Scientist: The site on ribosomal silencing factor RsfS, from Mycoplasmatota, mixes exposed aromatic and aliphatic side chains with charges of both signs. How does a 63-residue minibinder cover the greasy parts while accommodating the charges?

The target is: MKKIEVVVEALESVNLSDIEIYDMREKSPFFDYLVISSATSDRQLQAAISHITDDLAKHNFPHPRVEGKNSNSWVLIDTKDIVVNVFTKEEREYYDLEKMLVEIRKVEMNEIK

The starting binder is: MSEEEERILAGKPPIIRELARRGRDNPEAAEELIEEFSEYFDRRLEEVRRERRRRRRRGGRRR

Backbone model:
């Protein structure tokens, strides 16, 4: 199973919403994909960390690094080639990172399968 | 990362902190991306402050 499939399924299984994937390969030499998703509470945001970590381990991917693990509003889960951002809805709206990435190609869900 | 870098990065958005960490082997590319995100976040902060001032002015004109 591809790592991106594992990540997306993990986010969906904890009911995170508005999952968007940006192809950063022409923009960043540090990672290939940037994922943005929304949680309705800090508990759901923390659940995403645990669930992604566990699902990556189940598929024999390395343990990810987490920035902001004690945050109530924005955590970043760094799996090396995929950087996953989980925001509360309010924090996502505040930063509106999608606007910064408007010219970057979004990966469609049917490409991931 | 040095203690001084940790102090400087304290309170920065997670993506900024991550780029600083990942960029130790390619500091010029990291600096460019960090600046790009930081400039965007500064503009976004000003947009939000502006929107909040507009909402207060409309909310205050009830009479």
């Amino acid at each position: 199973m591809k790592k991106i499939e594992v990540v997306v399924e993990a986010l969906e299984s904890v009911n995170l919403s508005d999952i968007e994937i940006y192809d950063m390969r022409e923009k960043s030499p540090f990672f290939d994909y940037l994922v943005i998703s929304s949680a309705t509470s800090d508990r759901q945001l923390q659940a995403a960390i645990s669930h992604i970590t566990d699902d990556l381990a189940k598929h024999n991917f390395p343990h990810p690094r987490v920035e902001g693990k004690n945050s109530n509003s924005w955590v970043l889960i760094d799996t090396k080639d995929i950087v996953v951002n989980v925001f509360t809805k309010e924090e996502r709206e505040y930063y509106d990172l999608e606007k910064m990435l408007v010219e970057i190609r979004k990966v469609e869900m049917n490409e991931i399968k | 990362m040095s203690e001084e870098e940790e102090r400087i990065l304290a309170g920065k958005p997670p993506i900024i902190r991550e780029l600083a960490r990942r960029g130790r082997d390619n500091p010029e590319a990291a600096e460019e991306l960090i600046e790009e995100f930081s400039e965007y976040f500064d503009r976004r902060l000003e947009e939000v402050r502006r929107e909040r001032r507009r909402r207060r002015r409309r909310g205050g004109r009830r009479r």

Colleague: All structures and outcomes here are model predictions, not experimental results. The binder's second helix lies against target W74, L76 and nearby charges, its third runs along target residues 93 to 100, and both reach target F30. Each candidate mutates the working design, the best binder so far.

Scientist: Could P to L at position 14, L to F at 33 and Y to L at 40 boost binding?

Colleague: No, predicted binding drops sharply, with no reliable pose. Originally, binder P14 rests on target W74 and L76, binder L33 on target K27, S28 and F30, and binder Y40 hydrogen-bonds to the backbone of target Y95 and D96. Leucine cannot make those side-chain bonds, though any of the mutations could be responsible.

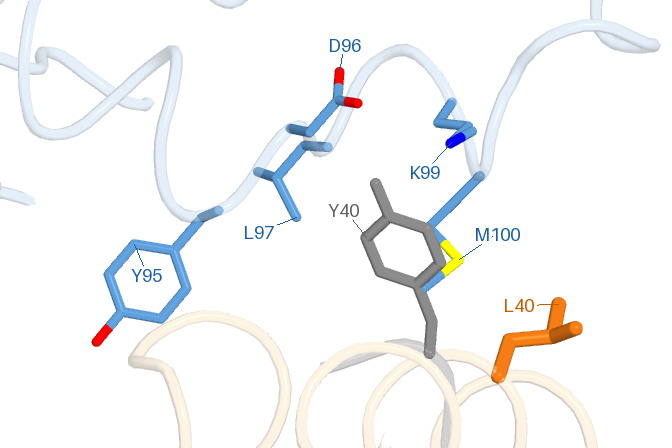
Y to L at position 40 near target Y95, D96 and M100, with the old side chain gray, the new orange and the target blue. In every panel, a dashed line is a polar contact in that particular model; the description keeps to bonds found in a majority of the models.

Scientist: Does A to V at position 29, with E to M at 36 and Y to E at 40, improve complementarity?

Colleague: No, modelled binding is far worse, and the placement is uncertain. Methionine cannot keep binder E36's salt bridge to target K27, glutamate removes the ring at 40, and valine adds bulk beside target P29 and F30. Their effects can't be separated.

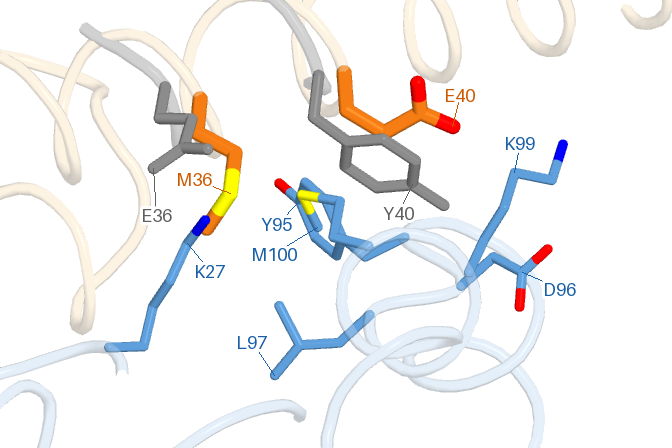
Y to E at position 40 and E to M at 36, with target K27, D96 and M100.

Scientist: How does F to L at position 37 look?

Colleague: Poor; predicted binding deteriorates. Binder F37 touches target L97 and M100, whereas leucine reaches only M100. The smaller side chain probably underfills this hydrophobic patch.

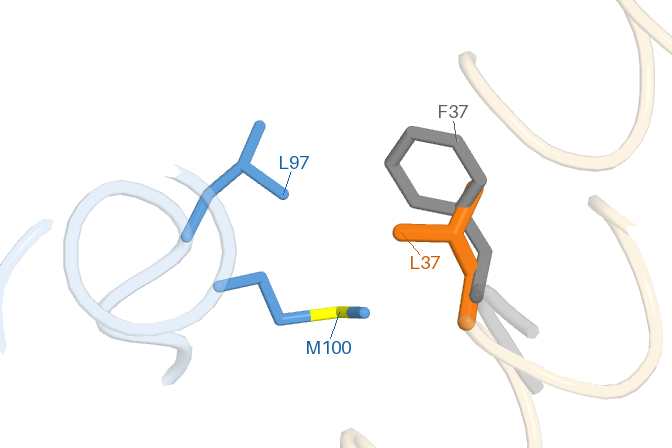
F to L at position 37, with target L97 and M100.

Scientist: Tell me whether F to Q at position 37 gains or loses affinity.

Colleague: It loses a great deal of predicted affinity, and no dependable pose emerges. Glutamine offers a polar amide to greasy target L97 and M100. Together with leucine, it suggests that both size and hydrophobicity matter here.

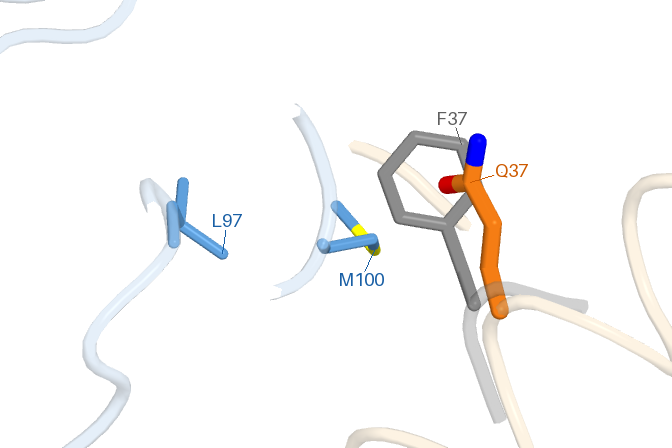
F to Q at position 37, with target L97 and M100.

Scientist: What verdict would you give R to P at position 21, R to Y at 44 and L to N at 45?

Colleague: Very unfavourable; computed binding plunges, leaving no trustworthy pose. Binder R44 had hydrogen-bonded to the backbone of target E93 and Y94, while binder L45 only grazed that tyrosine. Losing those bonds could hurt, as could a helix-breaking proline opposite target R65.

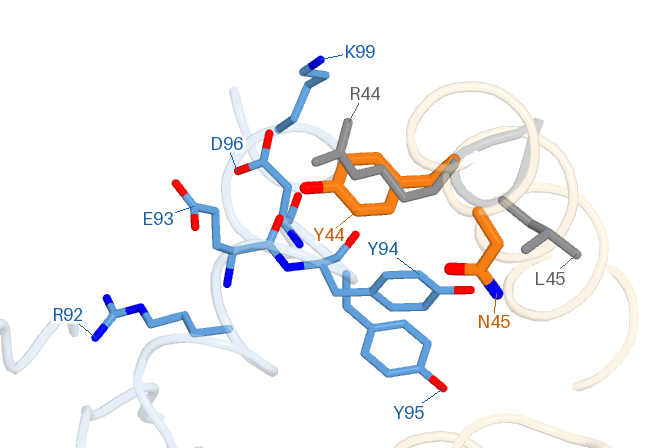
R to Y at position 44 and L to N at 45, overlaid on the earlier pose near target E93 and Y94.

Scientist: Describe the change in predicted affinity from E to D at position 36, Y to K at 40 and V to A at 48.

Colleague: It falls steeply, and the binder has no clear placement. Aspartate shortens the reach toward target K27, lysine replaces a ring with a positive charge near target K99, and alanine offers target Y94 less surface. Each might contribute.

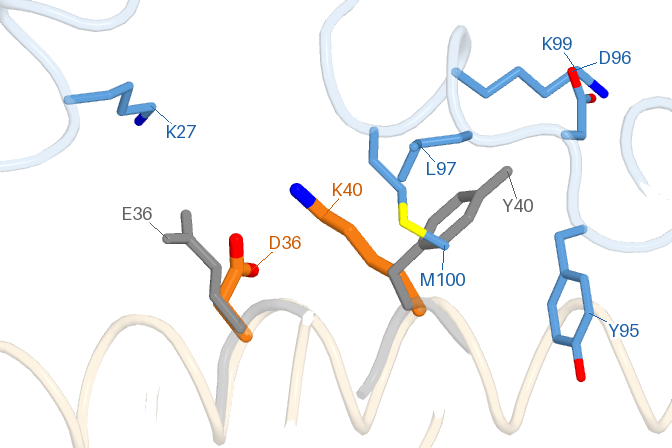
Y to K at position 40 and E to D at 36, with target K27, D96 and K99.

Scientist: Could P to L at position 14, R to Y at 17 and G to H at 23 strengthen binding?

Colleague: No, it likely weakens greatly, with no credible pose. Tyrosine cannot keep binder R17's salt bridge to target E67, and histidine adds bulk near target F30. Both candidates replacing binder P14 fare badly, but neither isolates it.

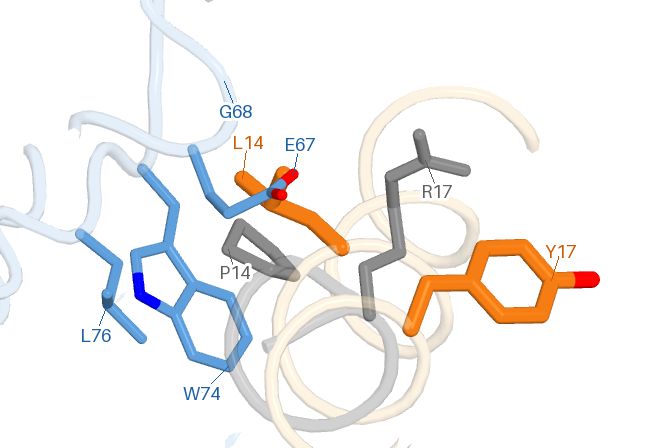
P to L at position 14 and R to Y at 17, overlaid on the earlier pose near target E67, W74 and L76.

Scientist: Does R to K at position 22, with N to Q at 26 and Y to E at 40, improve the fit?

Colleague: No, predicted binding worsens. Lysine keeps the salt bridge to target D78 and the bond to target K80's backbone, but loses the bond to target F30's backbone. Glutamine still touches that phenylalanine. Binder E40 retains only target M100, giving up tyrosine's backbone bonds, which is plausibly costly.

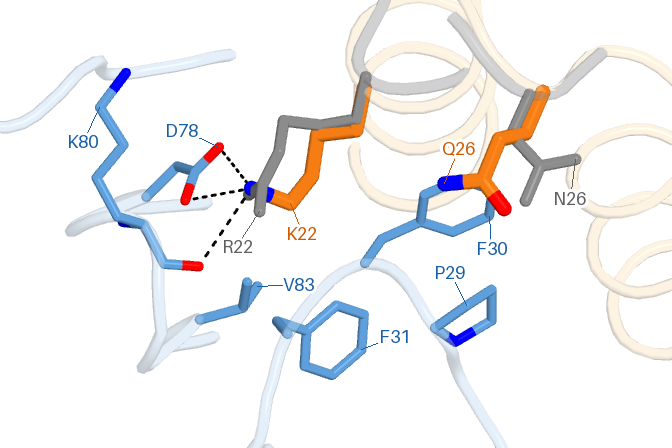
R to K at position 22 and N to Q at 26, with target F30, D78 and K80.

Scientist: How about E to K at position 18, R to Y at 21 and F to I at 41?

Colleague: Very poor; modelled binding collapses, without a settled pose. Lysine reverses the charge that paired with target R65, tyrosine removes a positive charge beside that arginine, and isoleucine takes a ring away from target Y95 and L97. The cause remains unresolved.

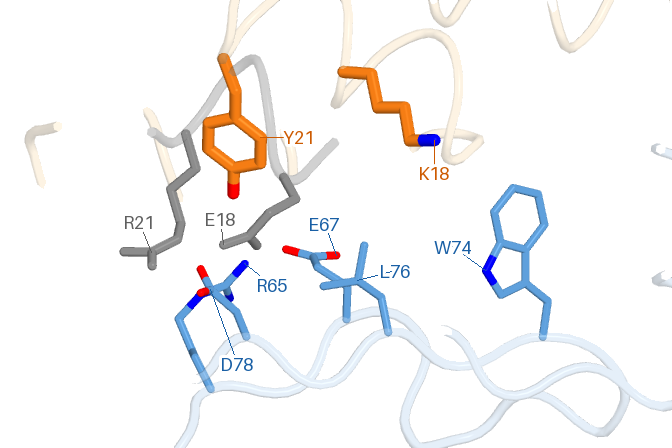
E to K at position 18 and R to Y at 21, overlaid on the earlier pose near target R65, E67 and D78.

Scientist: Does L to A at position 45 gain or lose affinity?

Colleague: It gains predicted affinity and becomes the working design. Both side chains only brush target Y94, and binder E18 loses its packing against target E67. The contacts don't explain the gain.

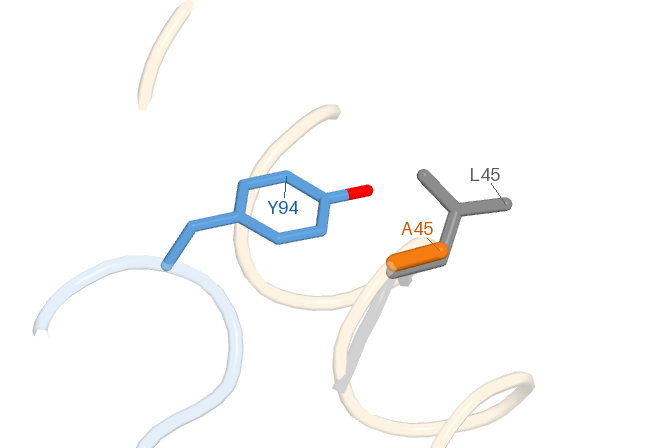
L to A at position 45, with target Y94.

Scientist: What is your verdict on N to L at position 26, A to N at 30 and Y to F at 40?

Colleague: Strongly unfavourable; predicted binding goes down, and the pose becomes unreliable. Binder N26 and A30 both lay against target F30, where a larger polar residue at binder position 30 may fit badly. Phenylalanine keeps the ring at 40 but lacks the hydrogen-bonding hydroxyl. Either could matter.

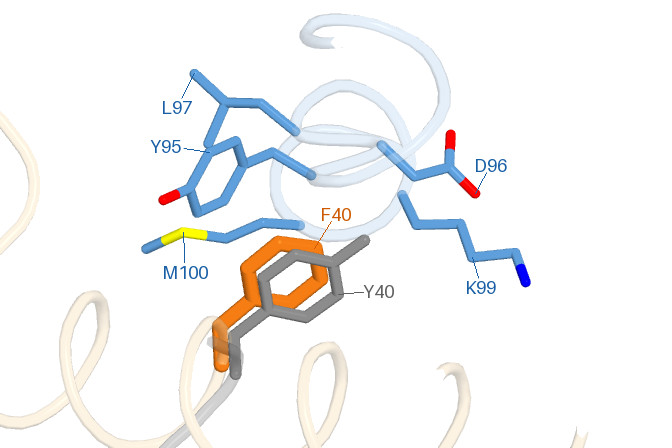
Y to F at position 40, with target Y95, D96 and M100.

Scientist: Describe the effect of L to I at position 19, R to Y at 21 and N to E at 26.

Colleague: Predicted affinity rises, and all three enter the working design. Binder positions 19 and 26 still touch target F30. Tyrosine keeps the contact with target R65 without arginine's repulsion, which may help. It also appeared in a much weaker candidate, so it guarantees nothing.

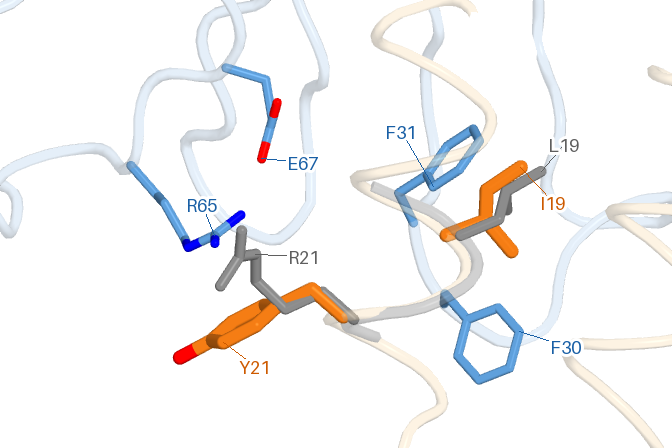
R to Y at position 21 and L to I at 19, with target R65 and F30.

Scientist: Could E to R at position 18, A to V at 29 and F to L at 37 boost binding?

Colleague: No, it likely falls a long way. Binder R18 trades the salt bridge with target R65 for one with target D78 and bonds to the backbone of target F30 and K80. Meanwhile binder R22 loses its hold on target F30, so the arginines may compete. Valine adds contact with target P29, but leucine again misses target L97.

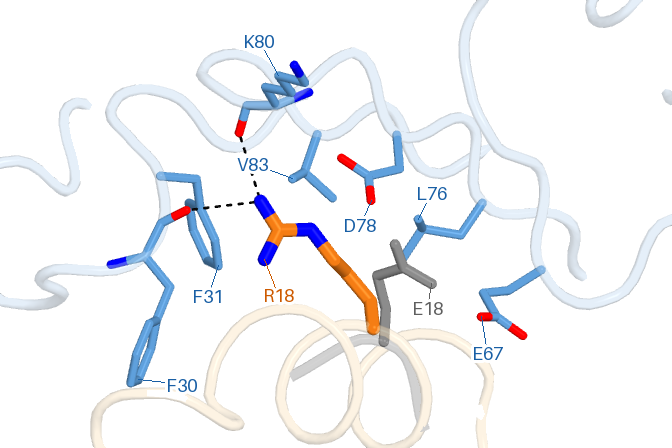
E to R at position 18, with target F30, D78 and K80.

Scientist: Does I to L at position 15, with E to T at 18 and V to L at 48, improve complementarity?

Colleague: No, computed binding worsens. Binder L15 adds target L34 to its contacts, and binder L48 stays on target Y94. Threonine gives up the salt bridge to target R65, while binder R22 loses its bonds to the target backbone. That loss may outweigh the added packing.

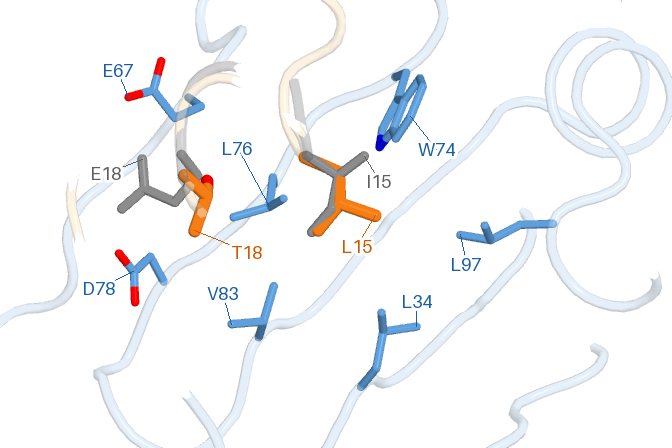
E to T at position 18 and I to L at 15, with target L34, W74 and L76.

Scientist: How does E to R at position 47 look?

Colleague: Poor; predicted binding declines. Glutamate forms a salt bridge with target K99, whereas arginine makes no lasting contact. This single mutation suggests that the charge pairing is useful.

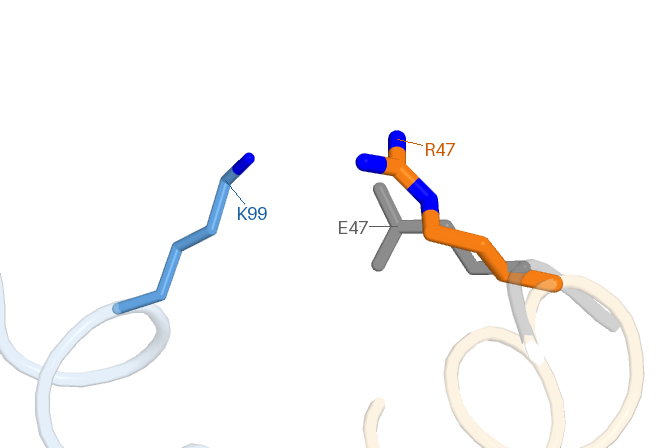
E to R at position 47, with target K99.

Scientist: Tell me whether E to M at position 5, E to A at 18 and R to Q at 22 gain or lose affinity.

Colleague: They gain predicted affinity and are carried forward. Binder position 5 stays off the interface. Alanine touches only target L76, giving up the bridge to target R65 but also the repulsion from target E67 and D78. Glutamine hydrogen-bonds to target D78 and the K80 backbone, and rests on target F30 and F31. Threonine also removed the charge at 18, in a weaker candidate, so the benefit may depend on this combination.

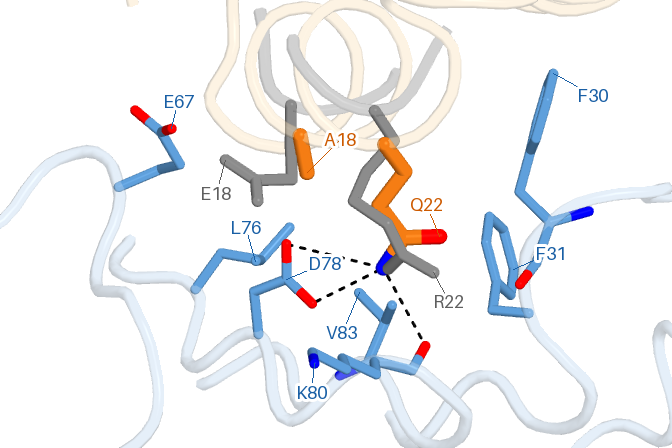
R to Q at position 22 and E to A at 18, with target F30, L76 and D78.

Scientist: Which design is best overall?

Colleague: That one, with a confident modelled interface and far better predicted binding than the start: MSEEMERILAGKPPIIRAIAYQGRDEPEAAEELIEEFSEYFDRRAEEVRRERRRRRRRGGRRR

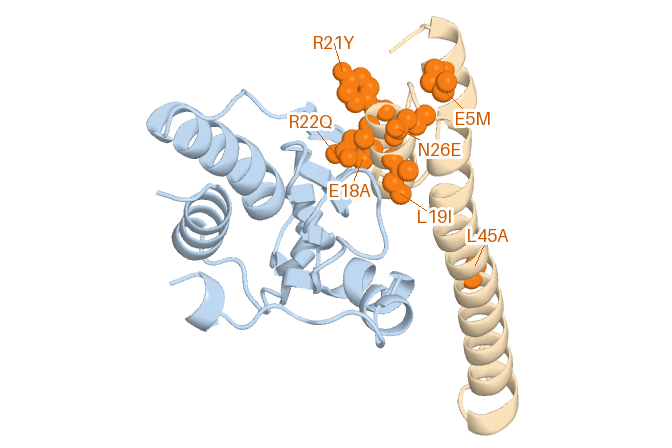
The final complex, with the target pale blue, the binder pale orange and side chains that differ from the start as orange spheres.

Scientist: So what does this target want from a binder?

Colleague: The predictions most clearly favour a large hydrophobic ring at binder position 37, against target L97 and M100, an acid at 47 for target K99, and alanine over leucine at 45.

Evidence from combined mutations is less direct. It favours keeping binder Y40 and R44 for bonds to the target backbone, binder P14, I15 and F41 for hydrophobic packing, and binder R17 and E36 for salt bridges. Around target R65, D78 and F30, the best predicted combination has binder A18, I19, Y21, Q22 and E26.

The predictions argue against smaller or polar residues at binder position 37, a positive charge at 47 and, more tentatively, a positive charge at 18 or replacing the tyrosine at 40.